User: The target is a CHRD domain-containing protein from Qipengyuania.

Target sequence: MPTMRNTRLAATLALAALTVSPAGAQGDNLLAANLFGDQVEGGGAGERATGDFNGLYDRASGELCYYLEADGIGGDATAAHIHKGKRGSTGAEVVTLEMAEMDEACVAVEAGAIAAMLRSPEDYYVDIHTAAHRDGAVRGQLKDD

Starting binder sequence: RFLRALFAVLDATAGASEEEQKRAVVELFEAFYRGGANLTLFKAFDFIARYYRRHGEITEAQERLLKEANEEFLERVRREAR

Here is the predicted structure of the unmutated complex.
């Protein structure tokens, strides 16, 4: 006889899907940035160039998964990064963002780096580079949501 | 914050009809938009919903409901922008 209870099968998956998150932590793992050409020293790809970064960090896996989009940047993106640097400053790259997939990717980020970004997002910025704008087409500071 | 408020609304309306829950979500999106939230957050929302669905934080039905609410919200914004 088939074990209909065991074939509900889904019951064990439901138990495995029971992820216990601290109530105050749910939804607190978003880092976002609105990117603009005029935030790049020298104007980047111009005032109509924009980009959007939305990243979600999973502490258990150590991954930052994100949606990165751009418009009007003068060609295909060749690189994207998160840098440590306040508005108006240029700073060291702390995360290399994957550009192999157009909109979504996940990258590993060390817990200390992500904690620093979550603690003081305004000290970090995202930028996107193109062949025409090797110093940056658009950039914007991180913010929590 | 937007995402924390979203999860709170989903919890608070869990026993309501889908239509009531969707209405509550649309009203939340409008409140944040009127409060200054950038439209690009809502453009990325399908990714955000998919992320939380994949990580077991919302159900498939909730993901569908949230995406429908977001589309309704964005349509209202487009109508008001003309």
């Amino acid at each position: 006889m088939p074990t209909m209870r065991n074939t509900r099968l889904a019951a064990t998956l439901a138990l495995a899907a029971l992820t216990v998150s601290p109530a105050g932590a749910q939804g607190d793992n978003l880092l976002a940035a609105n990117l603009f050409g005029d935030q790049v020293e020298g104007g980047g790809a111009g005032e109509r160039a924009t980009g959007d970064f939305n990243g979600l960090y999973d502490r258990a896996s150590g991954e930052l998964c994100y949606y990165l989009e751009a418009d009007g940047i003068g060609g295909d993106a060749t690189a994207a990064h998160i840098h440590k640097g306040k508005r108006g400053s240029t700073g060291a790259e702390v995360v290399t963002l994957e550009m192999a997939e157009m909109d979504e990717a996940c990258v590993a980020v060390e817990a200390g780096a992500i904690a620093a970004m979550l603690r003081s997002p305004e000290d970090y910025y995202v930028d996107i580079h193109t062949a025409a704008h090797r110093d940056g087409a658009v950039r914007g500071q991180l913010k929590d949501d | 914050r937007f995402l924390r408020a979203l999860f709170a609304v989903l919890d608070a309306t869990a026993g309501a009809s889908e239509e009531e829950q969707k209405r509550a979500v649309v009203e939340l999106f409008e409140a944040f938009y009127r409060g200054g939230a950038n439209l690009t957050l809502f453009k990325a929302f399908d990714f955000i919903a998919r992320y939380y669905r994949r990580h077991g934080e919302i159900t498939e039905a909730q993901e569908r409901l949230l995406k429908e609410a977001n589309e309704e919200f964005l349509e209202r914004v487009r109508r008001e922008a003309r």

All structures and effects on binding discussed here are computed, not measured.

The binder's Arg4, in helix 1, rests against the target's Gly27 and Asp28 and forms a salt bridge with Asp28. Would the p.Arg4Tyr variant be expected to bind less well than the starting design?

Reply: Yes, much weaker binding is predicted. No reliable bound arrangement emerges. Tyrosine has no positive charge to pair with Asp28, which probably costs the binder an anchor on this target loop.

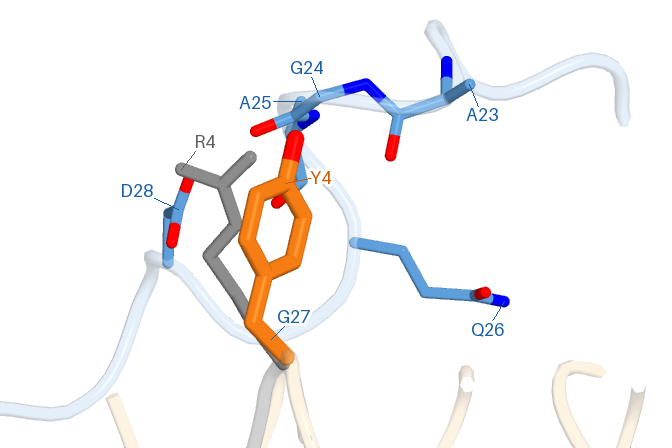
p.Arg4Tyr overlaid on the earlier pose near Gly27 and Asp28, with the old side chain gray, the new one orange and target residues blue. Throughout, dashed lines are the polar contacts of just the one model drawn; some don't hold up in repeat predictions, and the text doesn't count them.

User: The binder's Phe7, also in helix 1, lies against the target's Gln26 and Gly27. Would p.Phe7Ile be expected to raise or lower binding?

Reply: Lower it sharply, most likely. The binder's placement becomes uncertain. Glycine leaves the target's backbone exposed, and a flat ring may cover it better than branched isoleucine can.

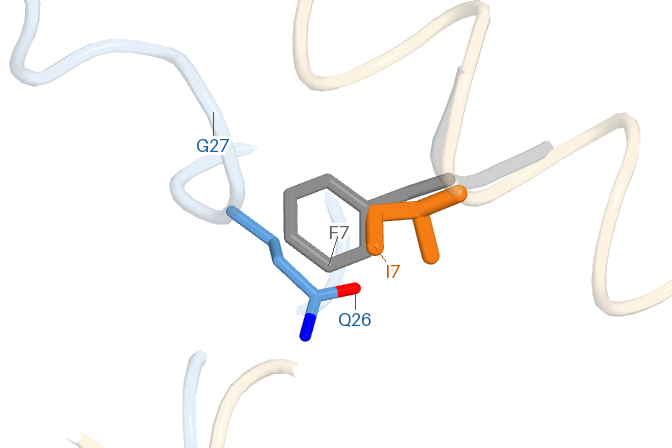
p.Phe7Ile overlaid on the earlier pose beside target Gln26 and Gly27.

User: In helix 3, the binder's Tyr51 packs against the target's Leu56 and Cys65. Assume p.Tyr51Ile were introduced. Is binding predicted to drop?

Reply: Yes, it's predicted to drop steeply, with no dependable docking. Isoleucine is hydrophobic too, but probably too short to cover this nonpolar patch on the target's strands.

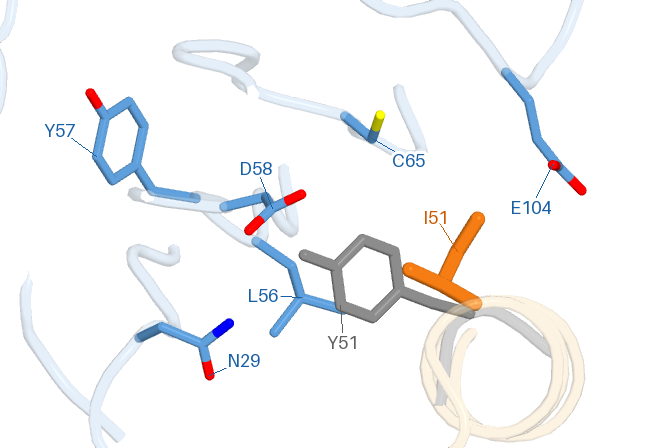
p.Tyr51Ile overlaid on the earlier pose near target Leu56 and Cys65.

User: Next door, the binder's Arg50 makes a salt bridge with the target's Glu104. Say p.Arg50Asn were engineered in. Predicted gain, loss, or no real change?

Reply: A large predicted loss. The complex cannot be placed with confidence. Asparagine is both shorter and neutral, so it presumably cannot replace the pairing with Glu104.

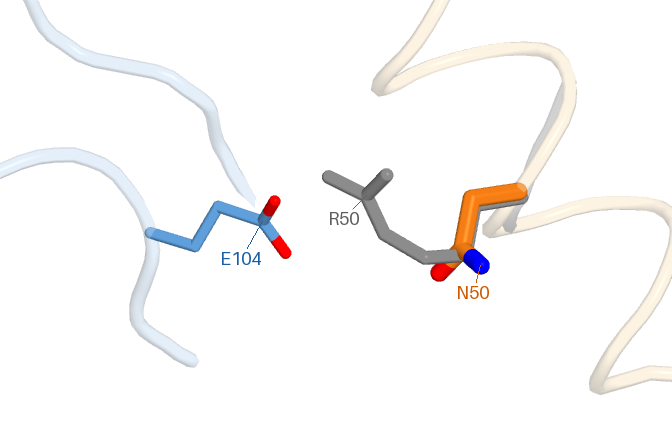
p.Arg50Asn overlaid on the earlier pose beside target Glu104.

User: Glu57, in a binder loop, hydrogen-bonds to the target's Gln26. Would p.Glu57Leu be expected to bind less well than the running best, still the starting design?

Reply: Yes, weaker binding is predicted. Leucine lies against Gln26, but its side chain cannot hydrogen-bond, and the binder's Arg4 stops packing against Asp28. The glutamine's amide seems better served by a polar partner.

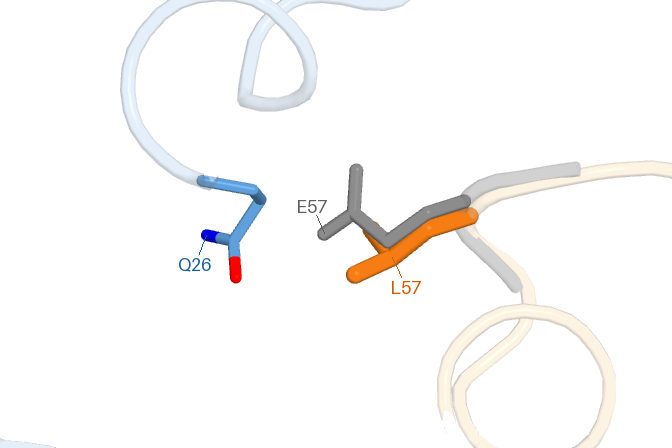
p.Glu57Leu beside target Gln26, with the old binder overlaid on the new pose.

User: The binder's Thr40, in helix 3, hydrogen-bonds to the target's Asn34 and Asp52 and packs against the latter. Would p.Thr40Ser be expected to raise or lower binding?

Reply: Raise it, most likely, so this variant becomes the running best. Serine keeps the hydroxyl and the same contacts, which leaves the gain unexplained. Threonine's methyl group appears unnecessary in this polar spot.

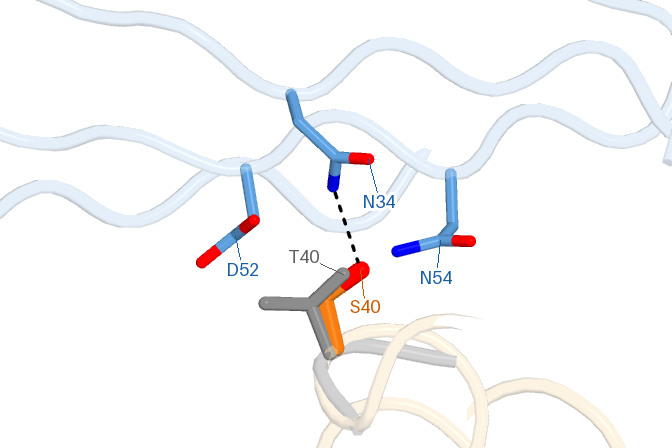
p.Thr40Ser near target Asn34, Asp52 and Asn54, with the old binder overlaid on the new pose.

User: Back to the binder's Tyr51, over the target's Leu56 and Cys65. Assume p.Tyr51Val were introduced. Is binding predicted to drop?

Reply: Yes, it's predicted to fall a long way, and no trustworthy pose remains. Valine is smaller still than isoleucine, and together they suggest that a compact branched side chain cannot replace the ring's broad surface.

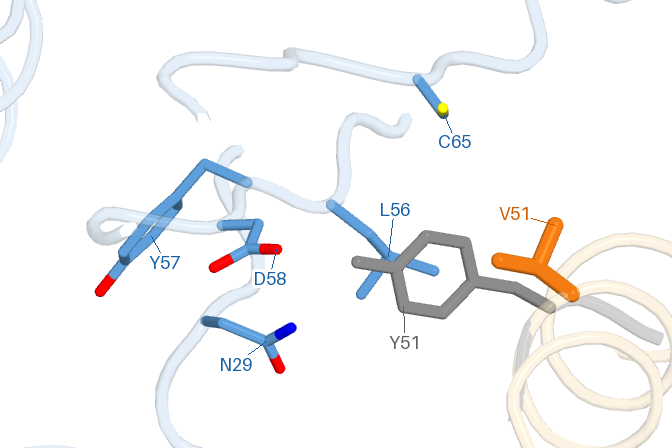
p.Tyr51Val overlaid on the earlier pose near target Leu56 and Cys65.

User: Ala37, in a binder loop, has no consistent contact with the target. Say p.Ala37Gln were engineered in. Predicted gain, loss, or no real change?

Reply: A predicted gain, and the running best now carries it alongside Ser40. Glutamine just grazes the target's Asp145, while Ser40 loses its hydrogen bond to Asp52. A longer polar side chain may suit the acidic neighbor, but so faint a contact hardly accounts for the improvement.

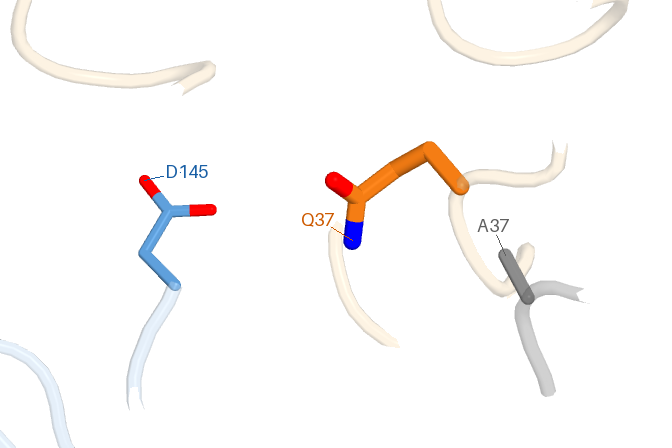
p.Ala37Gln beside target Asp145.

User: The binder's Lys43, in helix 3, only brushes the target's Tyr67 and Glu69. Would p.Lys43Glu be expected to bind less well than the running best?

Reply: No, comparable binding is predicted, and Lys43 stays. The new glutamate sits near Glu69, with which it shares a negative charge. Perhaps this position is peripheral enough for water to screen the repulsion.

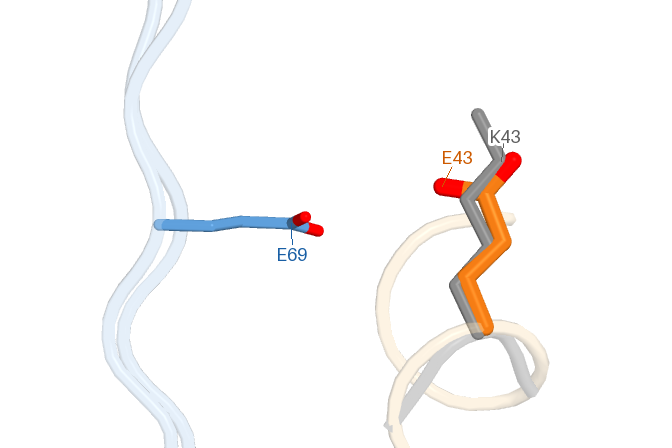
p.Lys43Glu beside target Glu69.

User: Arg1, at the binder's N-terminus, makes only glancing contact with the target's Asp145 in the running best. Would p.Arg1Gly be expected to raise or lower binding?

Reply: Raise it, most likely, and Gly1 joins Gln37 and Ser40 in the running best. Glycine touches Asp145 just as lightly, so the contacts offer no explanation. The starting design's salt bridge from Arg1 to the target's Asp144 is already gone, so the arginine may have little left to contribute.

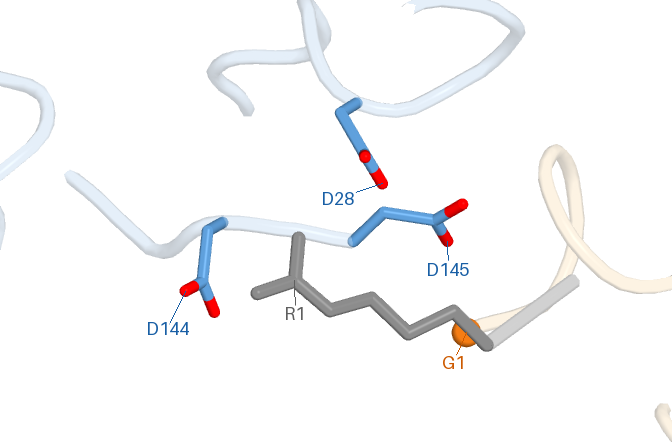
p.Arg1Gly near target Asp28, Asp144 and Asp145.

User: The binder's Arg50 still forms its salt bridge with the target's Glu104. Assume p.Arg50Gln were introduced. Is binding predicted to drop?

Reply: Yes, it's predicted to drop heavily. Glutamine reaches farther than asparagine but only skims Glu104. Both neutral amides fare badly, suggesting that the site needs arginine's charge, perhaps with its full length.

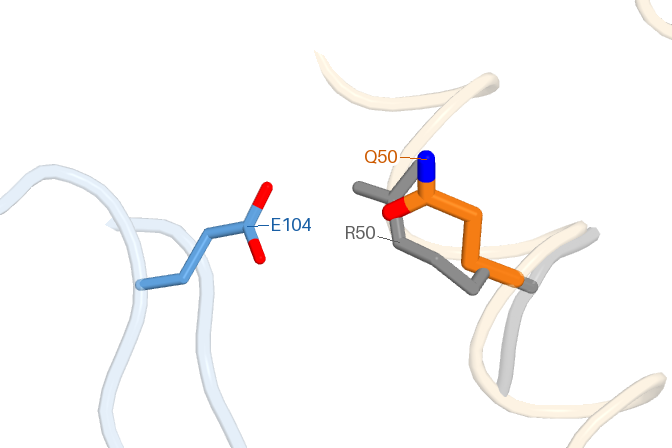
p.Arg50Gln beside target Glu104.

User: The binder's Leu3, in helix 1, nestles against the target's Gly27, Leu30 and Asp145, with a backbone hydrogen bond to Asp145. Say p.Leu3Phe were engineered in. Predicted gain, loss, or no real change?

Reply: A large predicted loss. Phenylalanine keeps the Leu30 and Asp145 contacts but leaves Gly27, and the binder's Arg4 loses both its packing on Gly27 and Asp28 and its salt bridge. A differently shaped side chain here probably disturbs how its neighbor meets the loop.

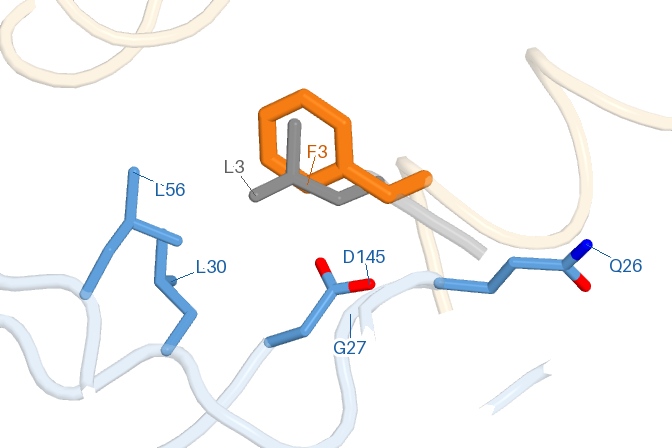
p.Leu3Phe near target Gly27, Leu30 and Asp145.

User: The binder's Phe47, in helix 3, packs against the target's Leu56, Cys65, Tyr66, Tyr67 and Glu104. Would p.Phe47Arg be expected to bind less well than the running best?

Reply: Yes, far weaker binding is predicted, with no convincing bound pose. Although Glu104 is nearby, the site is largely nonpolar, and burying a charge where the ring sat is probably costly.

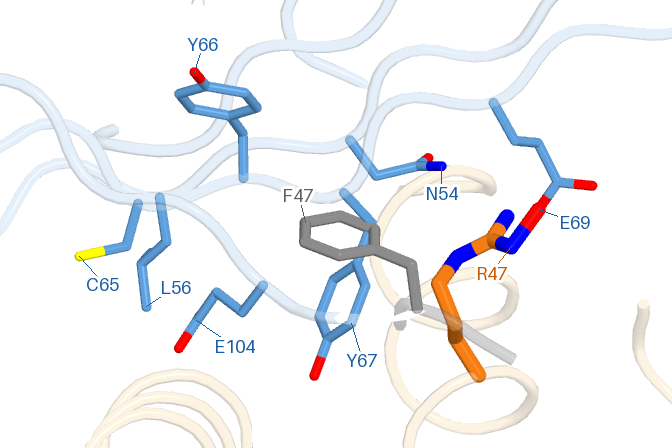
p.Phe47Arg overlaid on the earlier pose near target Leu56, Cys65, Tyr67 and Glu104.

User: Return to the binder's Phe7, against the target's Gln26 and Gly27. Would p.Phe7Leu be expected to raise or lower binding?

Reply: Lower it greatly, most likely. Leucine packs against the target's Ala25 instead. The binder's Arg4 gains a hydrogen bond to the Gln26 backbone but stops packing against Asp28, and Glu57 loses its bond to Gln26. As with isoleucine, hydrophobicity alone seems insufficient to hold this loop.

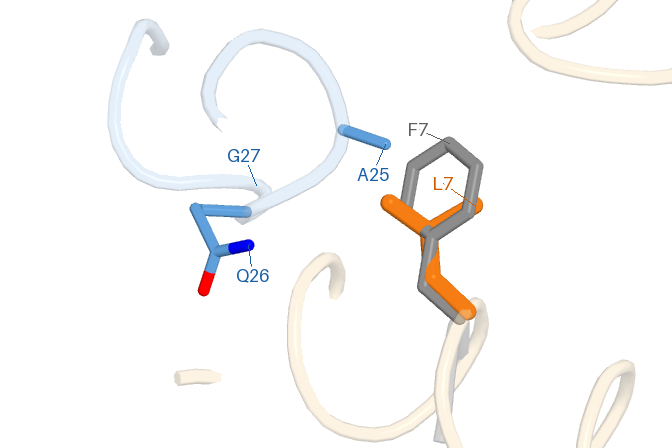
p.Phe7Leu near target Ala25, Gln26 and Gly27.

User: The binder's Arg54, in helix 3, lightly touches the target's Cys65 and Cys106. Assume p.Arg54Met were introduced. Is binding predicted to drop?

Reply: Yes, it's predicted to drop markedly. Methionine finds no lasting target contact, and the binder's Arg4 no longer packs against Gly27 and Asp28. Arginine's slight contacts don't explain so large an effect, though its charge may help near this acidic surface.

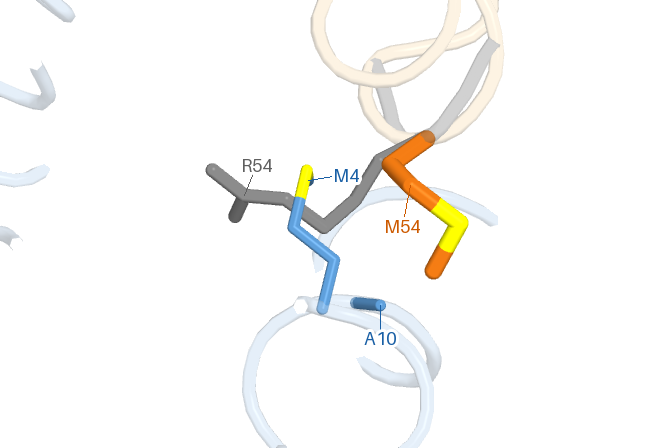
p.Arg54Met with target Met4 and Ala10, the old binder overlaid on the new pose.

User: Say p.Arg54Phe were engineered in instead, replacing that same light touch on the target's cysteines. Predicted gain, loss, or no real change?

Reply: A predicted loss, though milder than with methionine. The binder shifts, phenylalanine makes no stable target contact, and Arg4 again loses its packing against Gly27 and Asp28. Both replacements remove a positive charge, which may be the common cause.

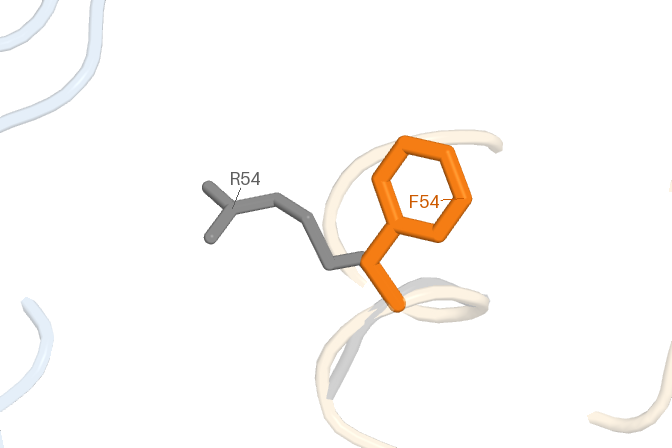
p.Arg54Phe with the old binder overlaid on the new pose and no target residue close enough to show.

User: Consider the binder's Phe7 again, lying on the target's Gln26 and Gly27. Would p.Phe7Tyr be expected to bind less well than the running best?

Reply: Yes, much weaker binding is predicted. Tyrosine keeps Gln26 but loses Gly27, and the binder's Arg4 stops packing against Asp28. Taken with isoleucine and leucine, this suggests a close fit to phenylalanine that tolerates neither losing the ring nor adding a hydroxyl.

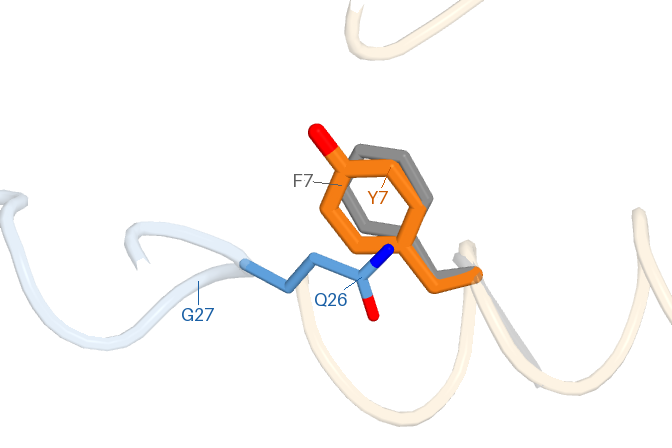
p.Phe7Tyr beside target Gln26 and Gly27, with the old binder overlaid on the new pose.

User: The binder's Leu3 packs against the target's Gly27, Leu30 and Asp145, its backbone bonded to Asp145. Would p.Leu3Ile be expected to raise or lower binding?

Reply: Lower it, most likely, though less than phenylalanine does. Isoleucine keeps all those contacts, and the binder's Asn38 gains packing against the target's Asn34. Yet Arg4 again loses its packing on the loop and its salt bridge to Asp28. Since isoleucine matches leucine in size, shape seems to be what keeps Arg4 seated.

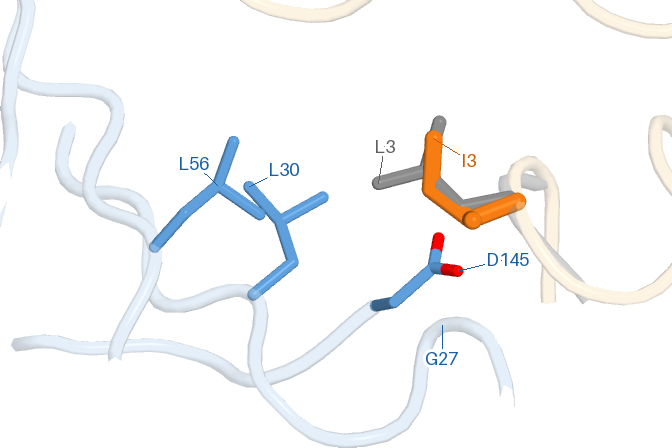
p.Leu3Ile near target Gly27, Leu30 and Asp145.

User: Which design comes out best overall?

Reply: The p.Arg1Gly/p.Ala37Gln/p.Thr40Ser variant, which has a confidently modelled interface and is predicted to bind far better than the starting design.

Its sequence: GFLRALFAVLDATAGASEEEQKRAVVELFEAFYRGGQNLSLFKAFDFIARYYRRHGEITEAQERLLKEANEEFLERVRREAR

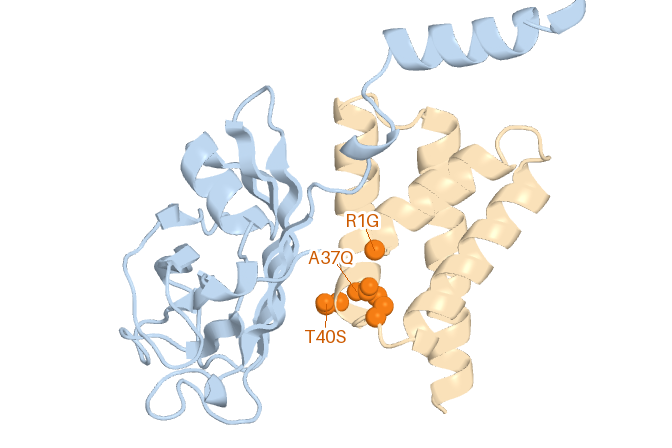
The whole final complex, with the target pale blue, the binder pale orange and side chains that differ from the start as orange spheres.

User: What does this target want from a binder?

Reply: The predictions favor a grip on two areas. On the target's strands, binder helix 3 supplies the aromatic rings of Phe47 and Tyr51 over Leu56 and Cys65, with positively charged Arg50 paired to Glu104. The binder's Ala44, Ile48, Tyr52 and His55 add packing, though no mutation tests them.

At the target's loop from Gln26 to Asp28, the predictions favor phenylalanine at binder position 7, arginine at 4 for the salt bridge, leucine at 3 to support it, and a hydrogen-bonding side chain such as glutamate at 57. The backbone at binder positions 2 and 3 also bonds to the target's Asp145.

Elsewhere on the binder, they favor a small hydroxyl at 40 facing the target's Asn34, glutamine at 37 and glycine at 1, while 43 accepts either charge. They disfavor smaller aliphatic side chains at 7 or 51, tyrosine at 7, a charge at 47, neutral replacements for the arginines at 4, 50 and 54, and even conservative mutations that loosen Arg4's hold on Asp28.